Biochemist: Which surface of human Hikeshi does this 97-residue minibinder cover?

The target sequence is: MFGCLVAGRLVQTAAQQVAEDKFVFDLPDYESINHVVVFMLGTIPFPEGMGGSVYFSYPDSNGMPVWQLLGFVTNGKPSAIFKISGLKSGEGSQHPFGAMNIVRTPSVAQIGISVELLDSMAQQTPVGNAAVSSVDSFTQFTQKMLDNFYNFASSFAVSQAQMTPSPSEMFIPANVVLKWYENFQRRLAQNPLFW

The starting binder is: SDRERLILLAKWAAILLRKALRLARQGNTEEAKELIEKAILILRRIEKLATTPEEEEIVEQAIEAAQEALQLLEQGKPDEVEEILQEAIELLEELIQ

Structural biologist: A hydrophobic patch including the target's Met1, Ile44, Phe46, Pro47, Met50, Val115 and Leu117, edged by acidic Glu20 and Asp21. The binder's first helix lies across it, with help from the second. The structures and binding outcomes here are all computed, with no measurements behind them.

Biochemist: Will methionine in place of the binder's Lys19, with tyrosine in place of Ile42, let it engage the target more strongly?

Structural biologist: No, about as strongly, by prediction, so the start remains the running best. Position 19 trades a salt bridge with the target's Asp21 for hydrophobic contact with its Leu117. Tyr42, on the second helix, rests against the target's Pro47 as isoleucine does.

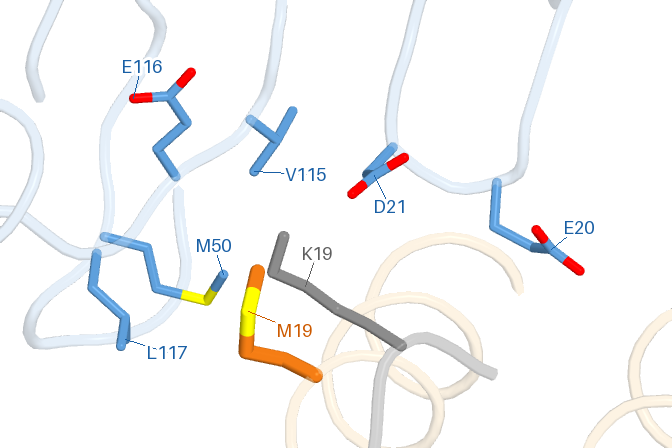
Methionine (orange) in place of Lys19 (gray), with target residues including Asp21 and Leu117 in blue. Each close-up shows one of several predicted models, with close polar atoms joined by dashes; a bond that most other predictions lack is treated as absent in the text.

Biochemist: Does lysine in place of Leu41, with tyrosine in place of Ile42 and isoleucine in place of Arg45, compromise binding?

Structural biologist: Yes, it's predicted to. Neither Leu41 nor Arg45 steadily touches the target beforehand, and the mutant can't be placed reliably, so contacts don't explain the loss.

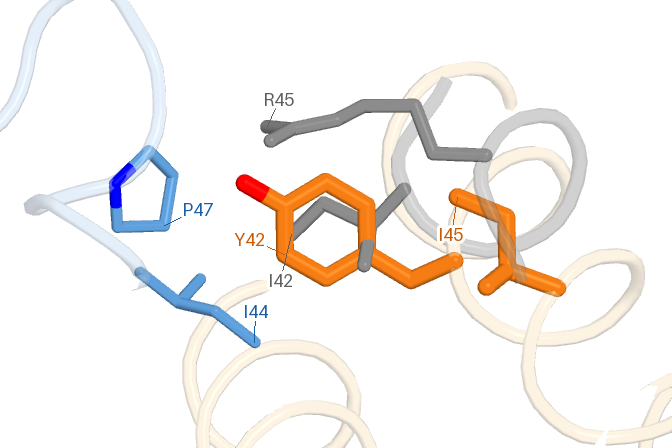
Tyrosine in place of Ile42 and isoleucine in place of Arg45, with target Ile44 and Pro47.

Biochemist: Is binding gained or reduced with phenylalanine in place of Ile15 and tyrosine in place of Ile42?

Structural biologist: Greatly reduced in the prediction, with no dependable arrangement of the complex. The binder's Ile15 fits among the target's Met1, Glu20, Asp21 and Phe23. An aromatic ring may be too bulky there, though this step doesn't isolate it.

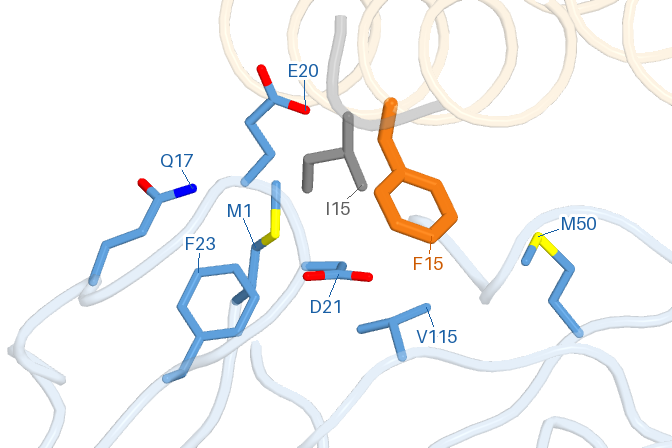
Phenylalanine in place of Ile15, with target Met1, Glu20, Asp21 and Phe23.

Biochemist: What's the likely effect of alanine in place of Leu9 and tyrosine in place of Ile42?

Structural biologist: Likely a loss in binding. Leu9 leans on the target's Ile44, which alanine scarcely reaches. Tyr42 adds contact with Ile44 and hydrogen bonds to the target's backbone at Pro45 and Phe46, apparently without compensating. The binder's Leu16 and Leu35 also lose the target's Met50.

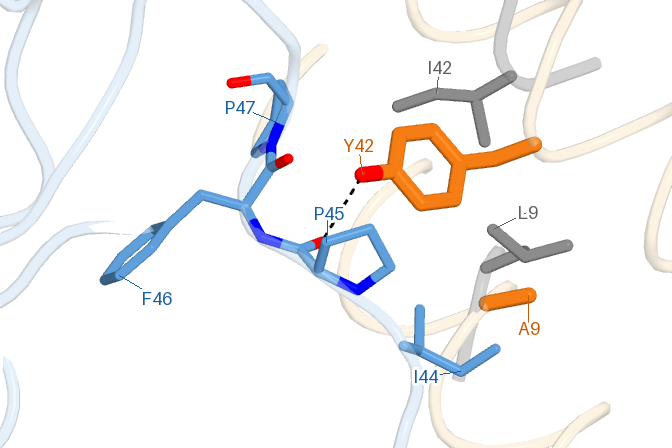
Alanine in place of Leu9 and tyrosine in place of Ile42, with target Ile44 through Pro47.

Biochemist: What happens with leucine in place of Gln26 and tyrosine in place of Ile42?

Structural biologist: Nothing really; predicted binding is roughly unchanged, and the start stays. Position 26 has no lasting target contact either way, and position 42 keeps the target's Pro47. Along the first helix, Trp12 gains contacts while other residues lose some.

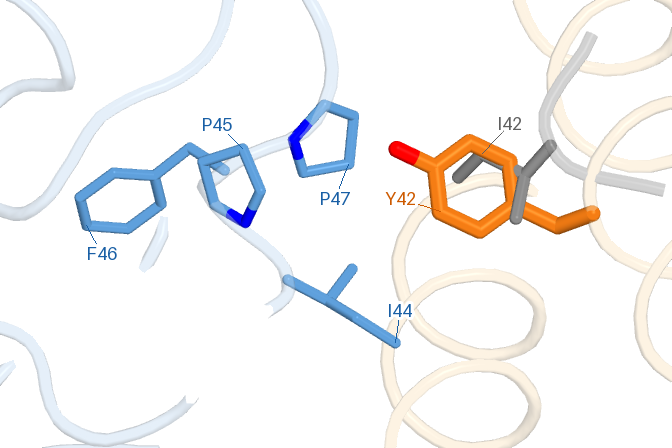
Tyrosine in place of Ile42, with target Ile44 through Pro47.

Biochemist: Will methionine in place of Leu16, with tyrosine in place of Ile42, make the binder engage more strongly?

Structural biologist: Yes, more strongly as modelled, and both mutations enter the running best. Leu16 touches the target's Pro47 and Met50; here methionine keeps only Pro47, which Tyr42 also meets. The binder's Trp12 gains the target's Ile44, and Ile15 gains the target's Val115. Flexible methionine may let the first helix settle better.

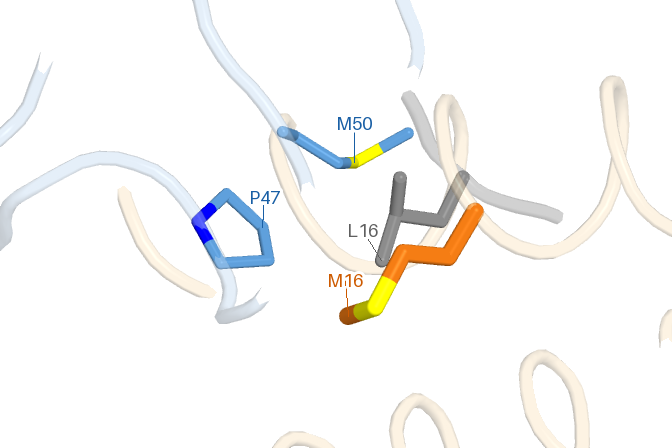
Methionine in place of Leu16, with target Pro47 and Met50.

Biochemist: Does leucine in place of both Met16 and Arg45 compromise binding relative to that running best?

Structural biologist: Yes, severely, by prediction. Beforehand, Met16 sits against the target's Pro47 and Arg45 only grazes its Ile44. The mutant has no trustworthy placement, and I can't apportion the blame.

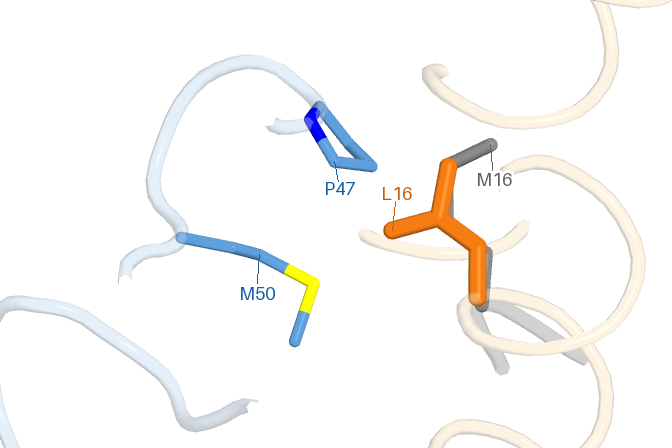
Leucine in place of Met16, with target Pro47 and Met50.

Biochemist: Is binding gained or reduced with leucine in place of Met16 and phenylalanine in place of Leu23?

Structural biologist: Reduced, as computed. Leu16 adds the target's Met50 to Pro47. Phe23 makes fuller contact than leucine with the target's Leu117, but the binder's Leu35 loses that residue, so the ring may merely displace a neighbour.

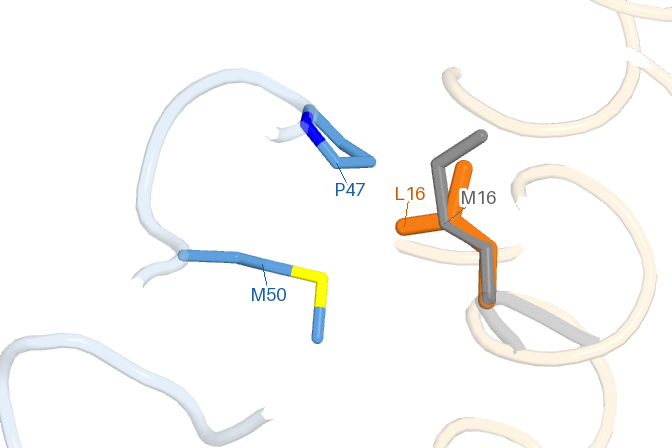
Leucine in place of Met16, with target Pro47 and Met50.

Biochemist: What's the likely effect of arginine in place of Lys11 and leucine in place of Met16?

Structural biologist: Likely a loss. Arginine keeps lysine's positive charge and its contact with the target's Met1, while Leu16 again adds the target's Met50. Those contacts don't explain it, but the recurring losses with leucine suggest methionine suits position 16 better.

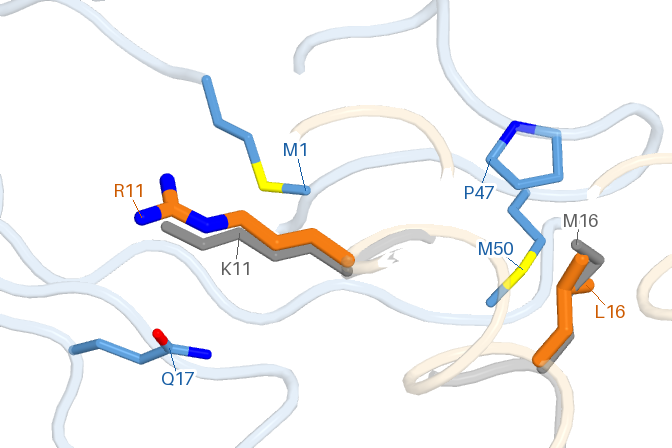
Arginine in place of Lys11 and leucine in place of Met16, with target Met1, Gln17, Pro47 and Met50.

Biochemist: What happens to binding if we go with valine in place of Leu8?

Structural biologist: It's predicted to improve, so valine stays. Both side chains touch the target's Met1 and Ile44. The binder's Arg5 now reaches Ile44 while its Trp12 lets go of it, so perhaps the shorter hydrophobic side chain allows a better seating of the helix.

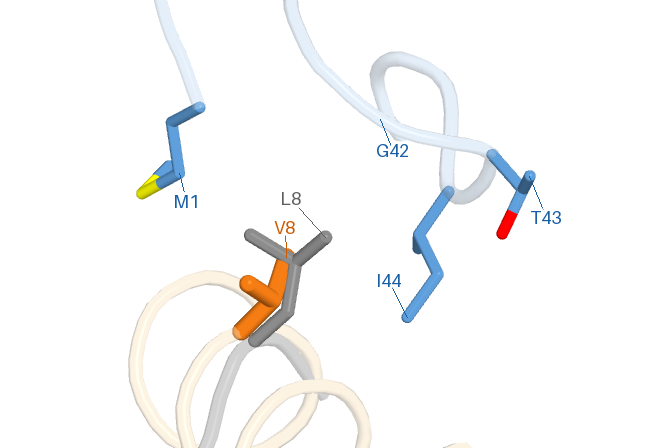
Valine in place of Leu8, with target Met1 and Ile44.

Biochemist: Will lysine in place of Glu93 let the binder engage more strongly?

Structural biologist: Yes, that's the prediction, and lysine is carried forward. On the fourth helix, Glu93 puts a negative charge near the target's Glu20. Lysine lies against Glu20 and forms a salt bridge, plausibly turning repulsion into attraction.

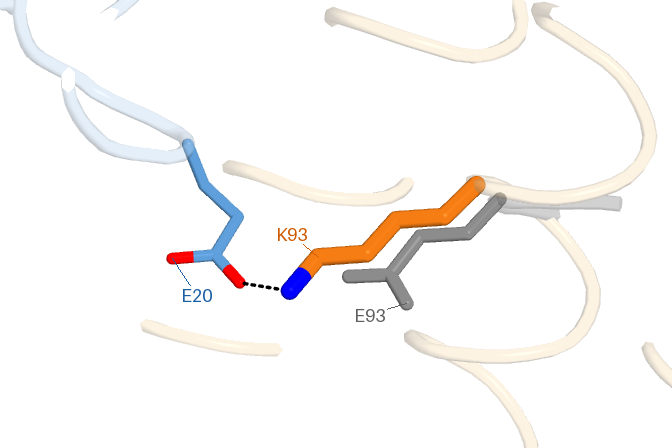
Lysine in place of Glu93, with target Glu20.

Biochemist: Does asparagine in place of Lys38 compromise binding?

Structural biologist: No, it's expected to match the running best, and isn't kept. This second-helix lysine only brushes the target's Glu48, and asparagine only skims its Pro47 and Glu48, so little seems at stake.

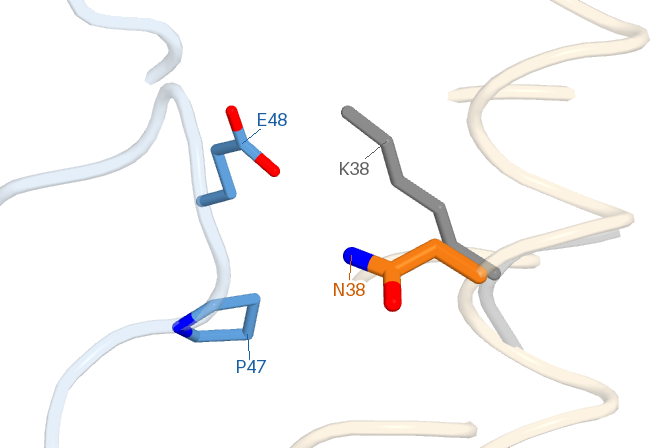
Asparagine in place of Lys38, with target Pro47 and Glu48.

Biochemist: Is binding gained or reduced with arginine in place of Glu31?

Structural biologist: Neither; predicted binding is about the same, so glutamate stays. Glu31 has no steady partner, whereas arginine makes a salt bridge to the target's Asp119. The binder's Lys38 also pairs with the target's Glu48. Such bridges may earn little where water competes for the charges.

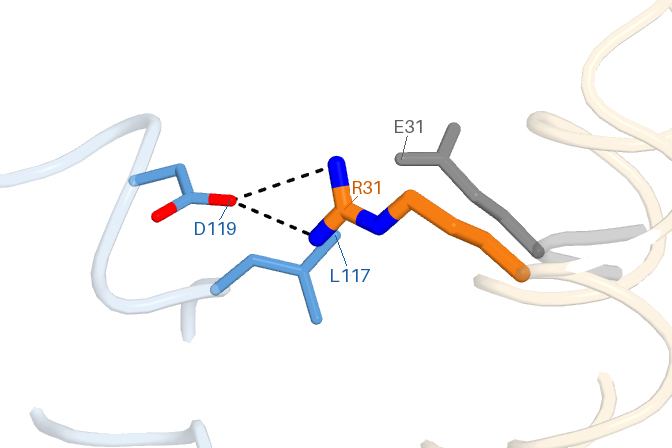
Arginine in place of Glu31, with target Leu117 and Asp119.

Biochemist: What's the likely effect of phenylalanine in place of Val8, leucine in place of Met16 and glutamate in place of Lys93?

Structural biologist: Likely a large loss, with no reliable model of the complex. Phenylalanine could crowd the target's Met1 and Ile44, leucine could sit less well by its Pro47, and glutamate could repel its Glu20, but the effects can't be separated.

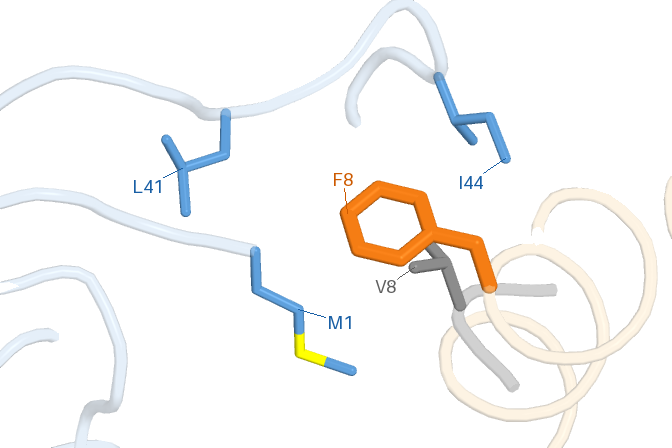
Phenylalanine in place of Val8, with target Met1, Leu41 and Ile44.

Biochemist: What happens if we go with tyrosine in place of Ile96?

Structural biologist: Predicted binding improves slightly, and tyrosine joins the running best. Isoleucine, on the fourth helix, makes no consistent contact, while the longer tyrosine just reaches the target's Gln17 and Glu20. The binder's Lys11 loses a hydrogen bond to Gln17 and its Glu90 nears Glu20, which may limit the gain.

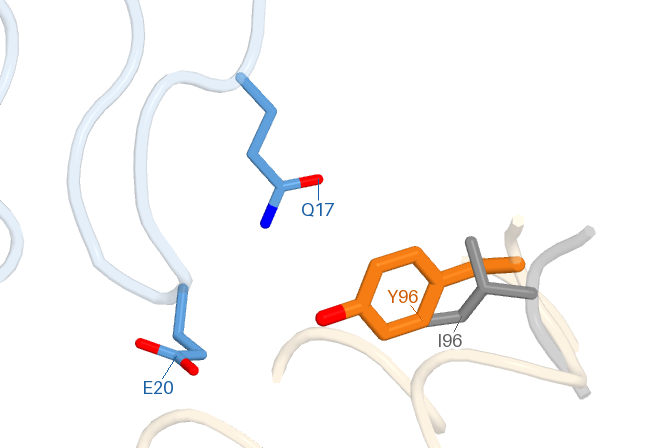
Tyrosine in place of Ile96, with target Gln17 and Glu20.

Biochemist: Will isoleucine in place of Tyr42 let the binder engage more strongly?

Structural biologist: No, less strongly, as modelled, so tyrosine stays. Both touch the target's Pro47, but with isoleucine the binder's Trp12, Ile15 and Met16 lose the target's Met40, Phe23 and Met50, respectively, although its Lys11 regains the target's Gln17. Tyrosine may help seat the neighbouring helix.

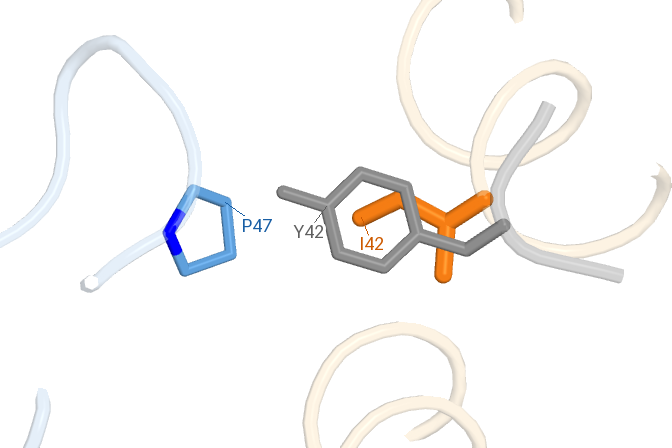
Isoleucine in place of Tyr42, with target Pro47.

Biochemist: Which design is best overall?

Structural biologist: The one carrying Val8, Met16, Tyr42, Lys93 and Tyr96, predicted to bind far better than the start, with a confidently modelled interface.

Its sequence is: SDRERLIVLAKWAAIMLRKALRLARQGNTEEAKELIEKAILYLRRIEKLATTPEEEEIVEQAIEAAQEALQLLEQGKPDEVEEILQEAIELLKELYQ

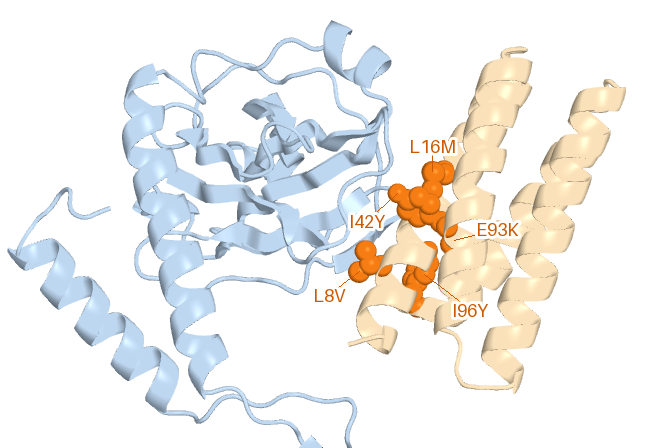
The whole final complex, with the target pale blue, the binder pale orange and side chains that differ from the start as orange spheres.

Biochemist: So what does this target want from a binder?

Structural biologist: The predictions favor a hydrophobic first-helix face: compact Val8 and full-sized Leu9 against the target's Ile44, Ile15 against its Phe23 and Val115, and flexible Met16 against its Pro47 and Met50. The binder's Trp12 sits centrally, though no step varies it. They also favor tyrosine at 42 beside the target's Pro47 and, near its Glu20, a positive charge at 93 and, slightly, tyrosine at 96.

They disfavor a negative charge at 93 and, judging only from combined mutations, aromatic bulk at 8 or 15, alanine at 9, leucine at 16 and hydrophobic replacements for Arg45. An added salt bridge at 31 brings no predicted gain.